A glutamate sits at the end of a strand on this target, a transcription elongation factor from the TACK group of archaea, and the starting antibody Fv gathered several heavy-chain residues around it. The effect of every sequence change was inferred from modelled structures, so both the structures and the outcomes are computed, not measured.

The target sequence: MGRKKRRRTFALKRVKRQSSMFRCPSCQHTSIVIDIDRKAGIARISCINCGLKRTIEVGEEEEQVDVYARFYDSFTEGT

The starting design: VH: QVQLQQSGSELVRPGASVKLSCKASGYTFTSHNIHWVKQRPGQGLEWIGTINPRTGDAYYDEKFKNKATLTVDTSSSTAFMQLSSLTSEDSAVYFCTRNGKVGGIITFFAYWGQGTLVTVSA VL: QAVVTQESALTTSPGETVTLTCRSSTGAVTESHYVNWVQEKPDHFFTGLIGDTDIRVPGVPARFSGSLIGHKAALTITGAQTEDESVYFCALSHSNRLVFGGGTKLTVL

Structure prediction before any mutation:
Amino acid sequence: MGRKKRRRTFALKRVKRQSSMFRCPSCQHTSIVIDIDRKAGIARISCINCGLKRTIEVGEEEEQVDVYARFYDSFTEGT
Amino acid sequence: QVQLQQSGSELVRPGASVKLSCKASGYTFTSHNIHWVKQRPGQGLEWIGTINPRTGDAYYDEKFKNKATLTVDTSSSTAFMQLSSLTSEDSAVYFCTRNGKVGGIITFFAYWGQGTLVTVSA
Amino acid sequence: QAVVTQESALTTSPGETVTLTCRSSTGAVTESHYVNWVQEKPDHFFTGLIGDTDIRVPGVPARFSGSLIGHKAALTITGAQTEDESVYFCALSHSNRLVFGGGTKLTVL
């Protein structure tokens, strides 16, 4: 959805979490934060409103929006 | 039942290559990353690398990136590791191990194959 | 470059509570290290126990628990049993690598 201005400096020089928050499929607030650890091959998905936590395995070329889409589909399918 | 069935032991000469296999069953093969782990006699464990069978992307420890090559064949639900330019330092037991997932949270090294012994002998 | 350190050996008795620790040479162990614990039984029989610090793998007995204590990761066995005699490895995700500790040999007498 809204990927923009993602190119930034390190933590002090860029605010990682300000780039995107996504709608939580559990509590419906726009409070999902996605942290991709490309070297571990996983992403951490957390809702700062309701405390939902998930991790999923990610490919090299996946961005936050791609991770969110797969997480959302997986969550809503009830598997 | 999640099962990872590894290929049989290998006796190989220095300088040769060997390709080890890890056949998965009991789950959707593309849904979980597979790691490869080395154990030398009387020693602990070393992570070699990880492959994502959904994407084919492989990630290696720096020590092994010029030694090991990880691939998958999704049609046979099999992961492979090729070891090249073998030396006596490569004599070890090699394991494939799969991530698990509990309540939507990944657990690394959850399920293990039985191991493949590789002996490099002149 | 990180070295992950575990006690080389510990001895306990049936029914006792024992805690194994896992320390990193680079600093405090945190949730971002994705700590995992693995059990090795004789003849290279490995099973996962705990992942992501405190999540039990299905089928693992409830007496096994994971936590972060005093800048270390910990595996606690509450009410140790004789079949818990094994080697236990921790693993950390650190600096683009998964790093195993040296393993703790637990004896239950």
């Amino acid at each position: 959805m809204g990927r923009k201005k993602r190119r930034r400096t390190f933590a002090l020089k860029r605010v990682k979490r300000q780039s995107s928050m996504f709608r939580c499929p559990s509590c419906q607030h726009t409070s999902i934060v996605i942290d991709i650890d490309r070297k571990a091959g996983i992403a951490r998905i957390s809702c700062i409103n309701c405390g939902l936590k998930r991790t999923i395995e990610v490919g090299e070329e996946e961005e936050q929006v791609d991770v969110y889409a797969r997480f959302y589909d997986s969550f809503t399918e009830g598997t | 039942q999640v099962q990872l069935q590894q290929s049989g032991s290998e006796l190989v000469r220095p300088g040769a290559s060997v390709k080890l296999s890890c056949k998965a069953s009991g789950y959707t093969f593309t849904s979980h990353n597979i790691h490869w782990v080395k154990q030398r006699p009387g020693q602990g464990l070393e992570w070699i690398g990880t492959i994502n069978p959904r994407t084919g992307d492989a990630y290696y420890d720096e020590k092994f990136k010029n030694k090991a090559t990880l691939t998958v064949d999704t049609s046979s639900s099999t992961a492979f590791m090729q070891l090249s330019s073998l030396t006596s330092e490569d004599s070890a037991v090699y394991f494939c191990t799969r991530n698990g997932k509990v309540g939507g949270i990944i657990t690394f090294f959850a399920y293990w194959g039985q191991g493949t012994l590789v002996t490099v002998s002149a | 470059q990180a070295v992950v350190t575990q006690e080389s050996a510990l001895t306990t008795s049936p029914g006792e509570t024992v805690t194994l620790t896992c320390r990193s040479s680079t600093g405090a162990v945190t949730e971002s290290h994705y700590v995992n614990w693995v059990q090795e039984k004789p003849d290279h029989f490995f099973t996962g126990l705990i992942g992501d610090t405190d999540i039990r793998v299905p089928g693992v007995p409830a007496r096994f628990s994971g936590s972060l204590i005093g800048h270390k990761a910990a595996l606690t066995i509450t009410g140790a049993q004789t079949e818990d005699e094994s080697v236990y490895f921790c693993a950390l995700s650190h600096s683009n690598r998964l790093v195993f500790g040296g393993g703790t040999k637990l004896t239950v007498l």

Residues are numbered sequentially along each chain, not by an antibody convention. The heavy CDR-H3 loop lay along the target's K53 to E57 strand, CDR-H2 met the loop after it, and the light chain faced target K39 to R44. The starting design served as the first lead.

## Heavy 33 with light 31 and 34

The first mutant was heavy N33→V / light E31→P / light Y34→L. Heavy N33 had rested against target E57 and hydrogen-bonded to it through its backbone. Light Y34 had lain on target I42 and R44, with a hydrogen bond to the latter, while light E31 had no stable contact.

The predicted effect on binding was severely detrimental. No reliable pose emerged, so the damage could not be traced to one edit, though polar groups had been removed at both contacting positions.

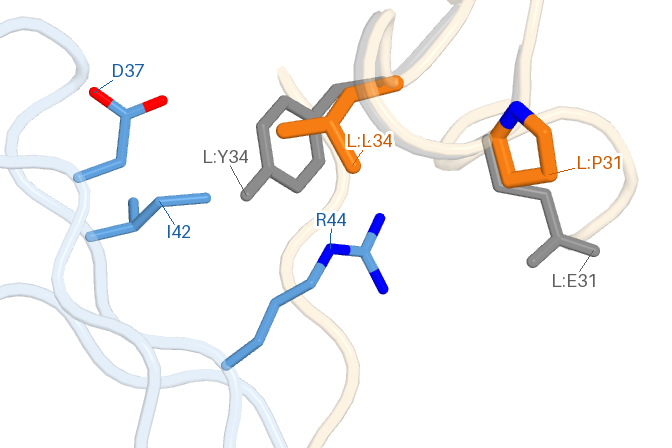
Light Y34→L and E31→P laid onto the earlier pose near target D37, I42 and R44, with old side chains gray, new ones orange and target residues blue. In every panel, a dashed line is a polar contact in that particular model; the description keeps to bonds found in a majority of the models.

## Light 93

Light S93→N lengthened a serine that had only grazed target D37 and A40.

Under this edit, predicted affinity moved downward. The asparagine did form a hydrogen bond to target D37, so the contacts offered no clear reason for the decline. An added hydrogen bond need not repay the cost of taking polar groups out of water.

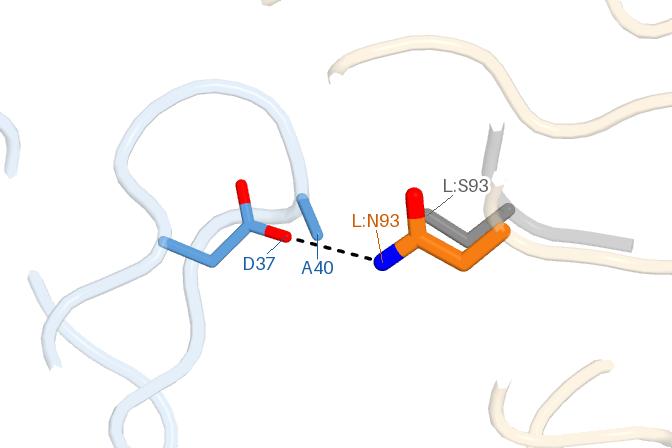
Light S93→N beside target D37 and A40.

## Heavy 57 and 106 with light 31

Next came heavy D57→V / heavy I106→V / light E31→V. Heavy D57 had leaned on target E60 and hydrogen-bonded to its backbone, despite their matching charges. Heavy I106 had nestled among target I42, T55, I56 and E57, with a backbone hydrogen bond to T55. Light E31 had no lasting contact.

In the model, this mutant appeared much worse at binding, and it found no dependable pose. Valine cannot make aspartate's side-chain hydrogen bonds, which made heavy 57 one suspect among the three.

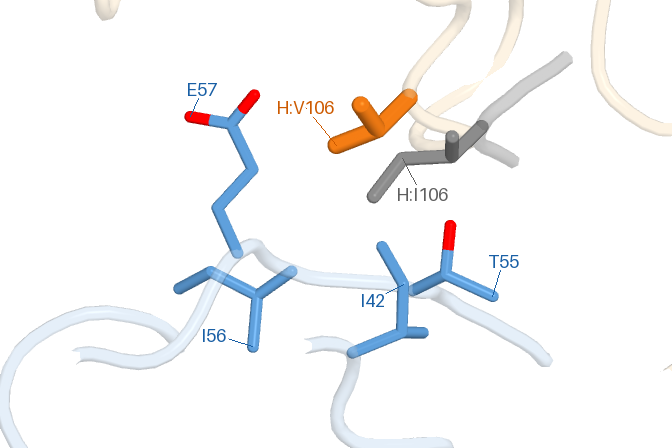
Heavy I106→V among target I42, T55, I56 and E57.

## Heavy 33, 52 and 105

In heavy N33→Y / N52→I / I105→Y, all three old residues had touched the target. N33 had sat on target E57, N52 had hydrogen-bonded to the backbone of target V58, and I105 had lain against target K53 and R54.

The edits rendered the binder far less sticky in the prediction, with no trustworthy pose. Two bulky rings and the loss of an amide may have been more than this face could accommodate.

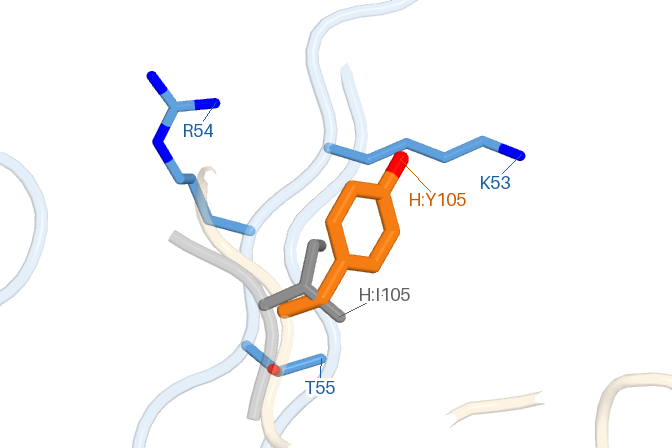
Heavy I105→Y laid onto the earlier pose beside target K53, R54 and T55.

## Heavy 104 and 106 with light 93

This mutant was heavy G104→L / heavy I106→V / light S93→M. Heavy G104 had paired backbone to backbone with target T55, heavy I106 had filled the patch between target I42 and the strand, and light S93 had brushed target D37 and A40.

The computed effect on binding was strongly detrimental, and the binder again failed to settle. A leucine where glycine had approached the strand so closely might have crowded it, but the three edits could not be separated.

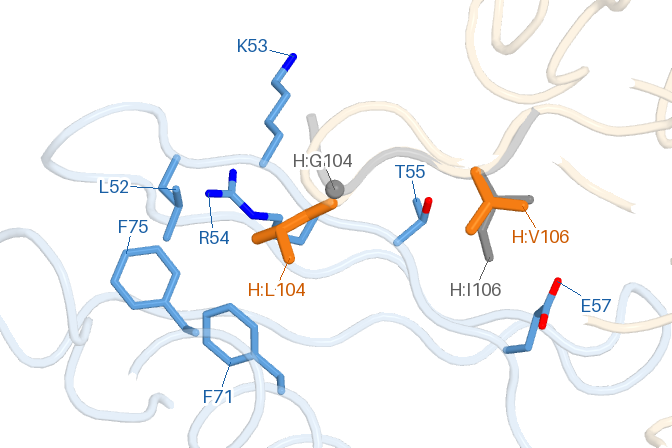
Heavy I106→V and G104→L laid onto the earlier pose, with target residues including K53, R54, T55 and E57.

## Heavy 106

Heavy I106→H changed only the isoleucine cradled by target I42, T55, I56 and E57.

Modelled affinity moved sharply downward, and no convincing pose remained. Histidine is flat and polar, and probably made a poor fit to a patch lined partly by isoleucines.

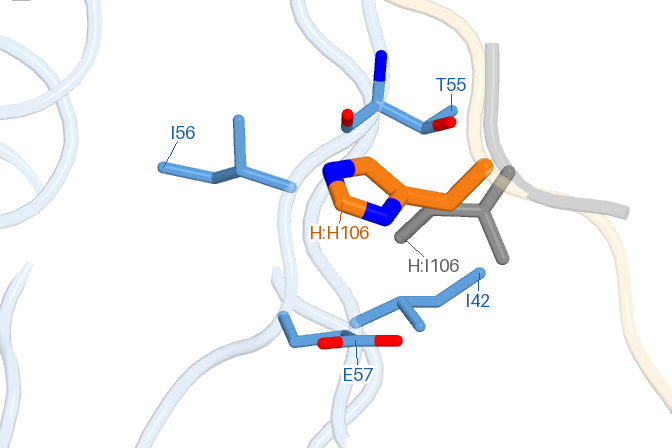
Heavy I106→H laid onto the earlier pose among target I42, T55, I56 and E57.

## Light 97

Light R97→E reversed a charge in CDR-L3, at a residue with no consistent target contact.

In the model, this left the binder better at binding, and the mutant became the current lead. The glutamate made no steady contact either, and light Y34 lost its hydrogen bond to target R44, so the contacts did not explain the gain. Long-range attraction to the target's many basic residues was one possibility.

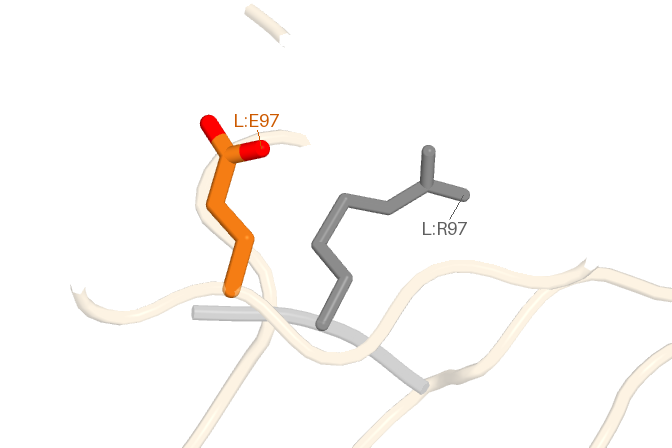
Light R97→E, with no target residue close enough to draw.

## Heavy 54

Heavy R54→Q was made on the new lead. The arginine had formed a salt bridge with target E62 and rested against target R70, a like charge.

The edit rendered the binder much less sticky in the prediction. Glutamine held no stable contact with the target. Arginine's reach and its salt bridge were apparently worth more than any relief from repulsion.

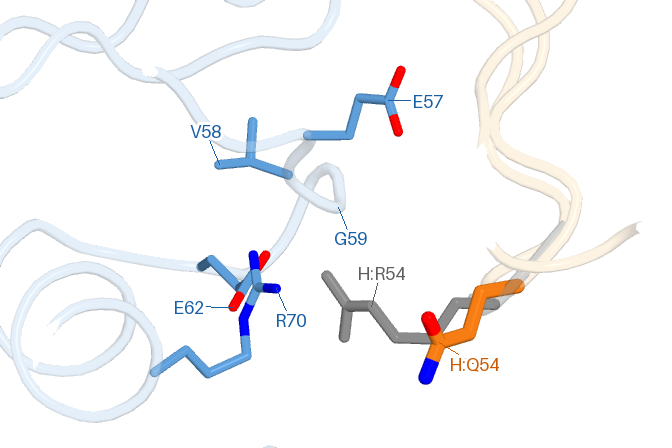
Heavy R54→Q near target E57, E62 and R70.

## Heavy 57

Heavy D57→Q neutralized the aspartate that had sat against target E60 and hydrogen-bonded to its backbone.

The predicted effect on binding was heavily detrimental. Glutamine kept both interactions and removed the like-charge pairing, although heavy T55 lost its contact with target G59. Perhaps the shorter aspartate held CDR-H2 in a better position, but the contacts only partly accounted for so large a drop.

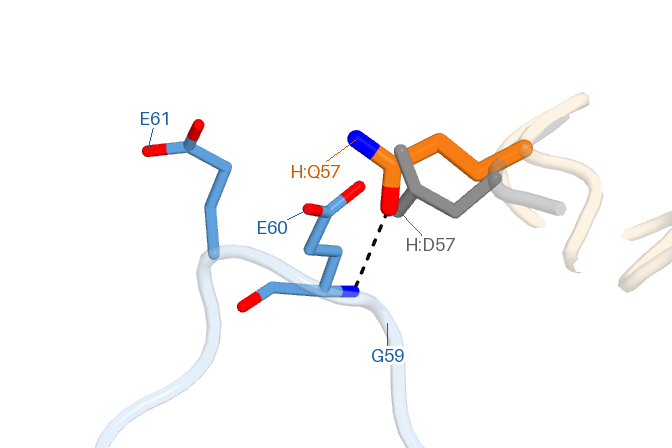
Heavy D57→Q beside target G59, E60 and E61.

## Heavy 29 and 106 with light 93

Heavy F29→L / heavy I106→V / light S93→N came next. Heavy F29 had no steady target contact, heavy I106 had occupied the patch by target I42, and light S93 had skimmed target D37 and A40.

Under these edits, predicted affinity moved upward, and all three were carried into the current lead. Valine kept the isoleucine's contacts, while the leucine stayed clear of the target. Light N93 now lay on target A40 and hydrogen-bonded to its backbone. Light Y34 gained contact with A40 and hydrogen bonds to target D37 and R44, while heavy N52 and Y59 lost theirs to the target's V58 to E60 loop.

The grip seemed to have shifted toward the light chain, though no single edit could take the credit. Light S93→N had lowered predicted affinity on its own, so its context evidently mattered.

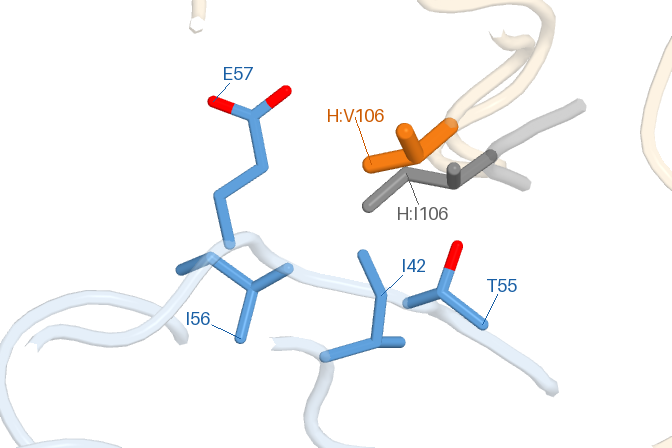
Heavy I106→V against target I42, T55, I56 and E57.

## Light 31, 57 and 96

In light E31→T / V57→I / N96→D, only N96 had regularly touched the target, resting on K39 and pairing with it backbone to backbone.

This mutant appeared better at binding in the model and took over as the current lead. Light T31 and I57 made no stable contacts, and D96 only grazed target K39. A negative charge near that lysine might have helped, but no salt bridge appeared, and the contacts left the improvement unexplained.

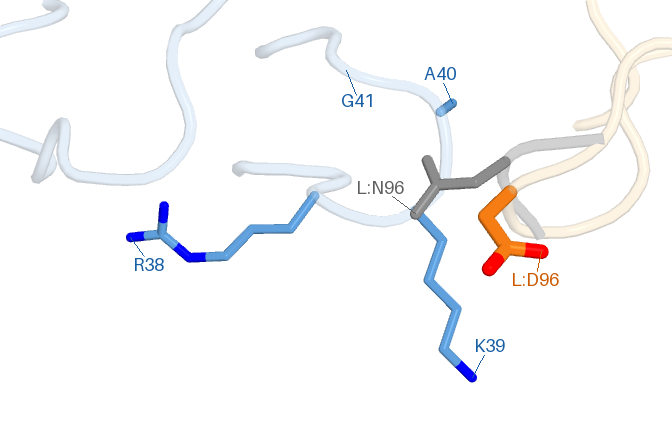
Light N96→D near target R38, K39, A40 and G41.

## Heavy 104 with light 32 and 95

Heavy G104→F / light S32→Y / light S95→R enlarged three small residues. Heavy G104 had paired with the backbone of target T55, light S32 had brushed target R44, and light S95 had rested on target K39.

The edits made the binder far less sticky in the prediction, and its pose shifted. Heavy F104 kept the backbone bond and leaned on target R54, but heavy K101 and V106 lost their hydrogen bonds to target T55. Light Y32 had no steady contact, and light R95 just reached target D37. The combined bulk probably pushed the binder out of register.

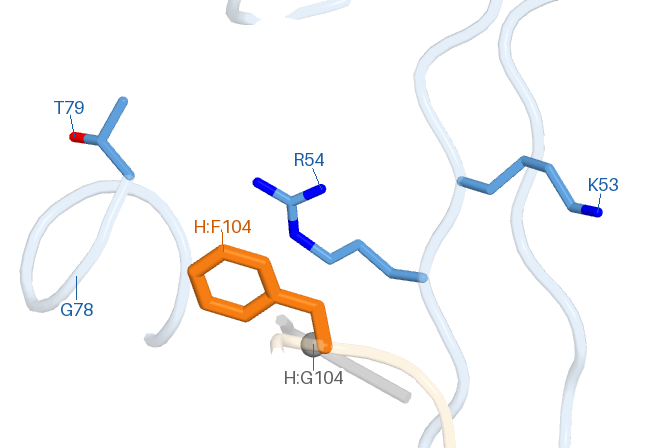
Heavy G104→F with target K53, R54, G78 and T79.

## Heavy 33

Heavy N33→Y was now tested alone, replacing the asparagine that had rested on target E57 and bonded to it through its backbone.

The modelled effect on binding was severely detrimental. Tyrosine still touched target E57, but the hydrogen bond was gone. Heavy D57 also lost its bond to target E60, and heavy R54 came off target R70. The ring likely wedged the surfaces apart.

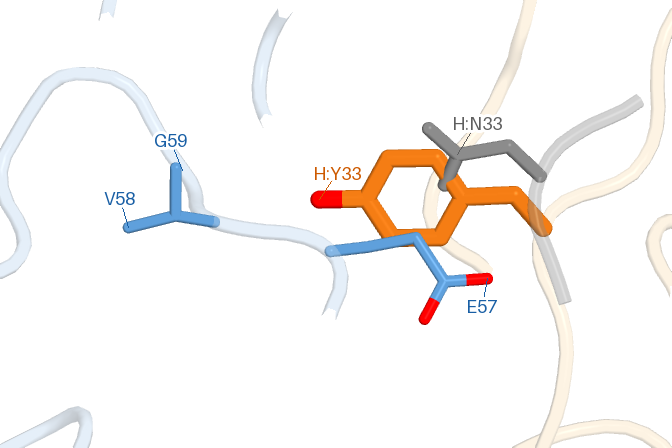
Heavy N33→Y beside target E57, V58 and G59.

## Heavy 54 and 103 with light 34

This mutant was heavy R54→N / heavy G103→E / light Y34→T. Heavy R54 had bridged to target E62 and lain on R70, and heavy G103 had grazed target K53 and R54. Light Y34 had covered target A40 and I42 while hydrogen-bonding to D37 and R44.

Predicted affinity moved steeply downward. Heavy N54 had no stable contact, heavy E103 merely skimmed target R54, and light T34 scarcely reached target R44. Shortening two long contacting side chains was the likely cause, and new hydrogen bonds from heavy N52 and Y59 did not make up for it.

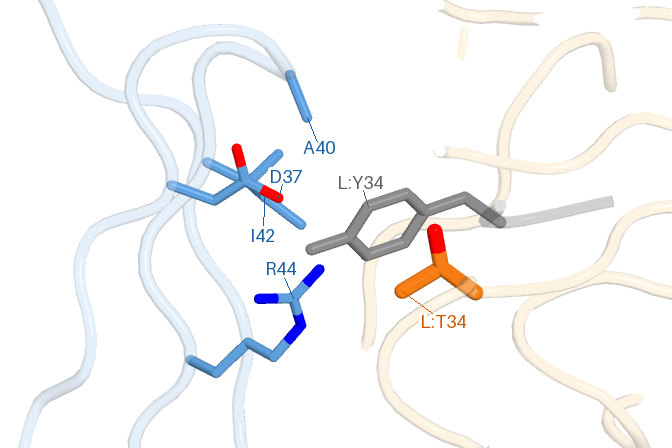
Light Y34→T near target D37, A40, I42 and R44.

## Heavy 104

Heavy G104→Q added a side chain to the glycine paired with target T55.

In the model, this left the binder much worse at binding. Glutamine kept the backbone bond and lay on target R54, but heavy K101 lost its bond to target T55, and light Y34 let go of target D37 and A40. Leucine and phenylalanine here had also been in poorly performing mutants, suggesting that the loop needed glycine's smallness or flexibility.

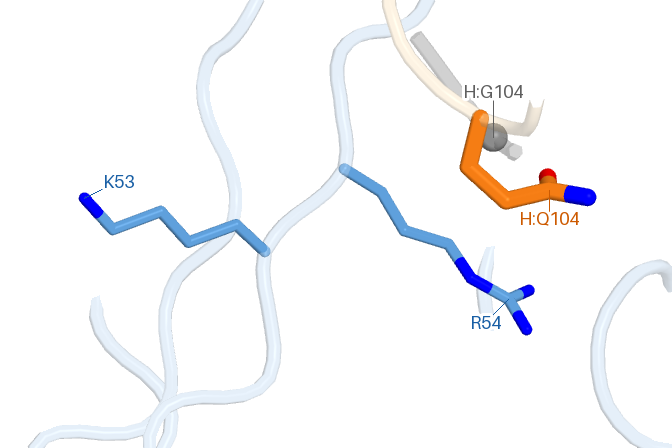
Heavy G104→Q beside target K53 and R54.

## Heavy 103 and 108 with light 95

In heavy G103→H / heavy F108→L / light S95→M, the old glycine had brushed target K53 and R54, the phenylalanine had pressed on target I42, and the serine had rested on target K39.

The edits rendered the binder far less sticky in the prediction. Heavy H103 only grazed target R54, and neither heavy L108 nor light M95 held a contact. Heavy V106 also left target I42, and light Y34 lost target D37 and A40. Uncovering I42 plausibly contributed, though no edit was isolated.

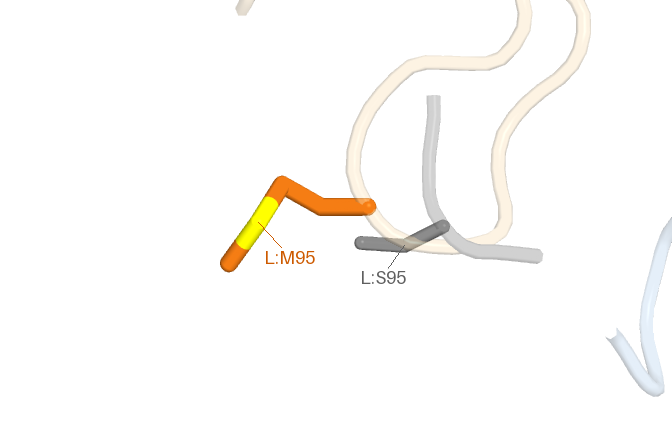
Light S95→M, with the old binder laid onto the new pose and no target residue close enough to draw.

## What the target wants

The best design carried heavy F29→L / I106→V and light E31→T / V57→I / S93→N / N96→D / R97→E. It was predicted to bind far better than the start, with a confidently modelled interface.

Its sequence: VH: QVQLQQSGSELVRPGASVKLSCKASGYTLTSHNIHWVKQRPGQGLEWIGTINPRTGDAYYDEKFKNKATLTVDTSSSTAFMQLSSLTSEDSAVYFCTRNGKVGGIVTFFAYWGQGTLVTVSA VL: QAVVTQESALTTSPGETVTLTCRSSTGAVTTSHYVNWVQEKPDHFFTGLIGDTDIRIPGVPARFSGSLIGHKAALTITGAQTEDESVYFCALNHSDELVFGGGTKLTVL

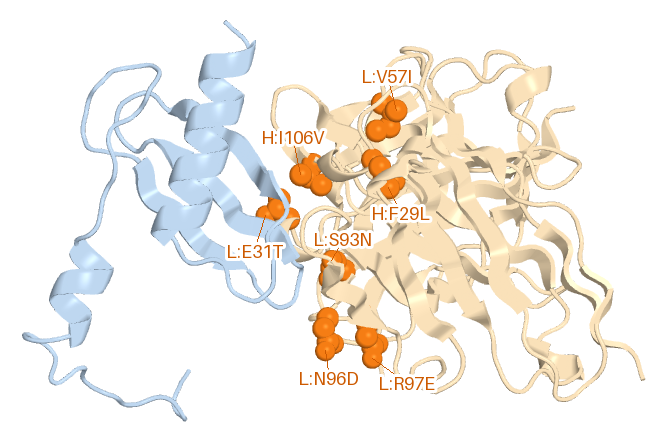
The final complex, with the target pale blue, the binder pale orange and the side chains that differ from the start as orange spheres.

The predictions favor a close fit along the target's T55 to E57 strand: glycine at heavy 104, a branched aliphatic residue at heavy 106, and a compact asparagine at heavy 33, with heavy N99 and K101 supplying further hydrogen bonds. Beyond the strand, they favor arginine at heavy 54 to reach target E62 and aspartate at heavy 57 against the backbone of E60. Around target I42, they lean toward phenylalanine at heavy 108 and tyrosine at light 34, whose hydroxyl can also serve D37 and R44, though both were changed only alongside other edits.

The predictions disfavor added bulk at heavy 33 or 104, histidine at heavy 106, and neutralizing heavy 54 or 57 just because a like charge sits nearby. The modelled gains came with conservative swaps and changes at the rim, including a more acidic CDR-L3, while the central contacts stayed in place.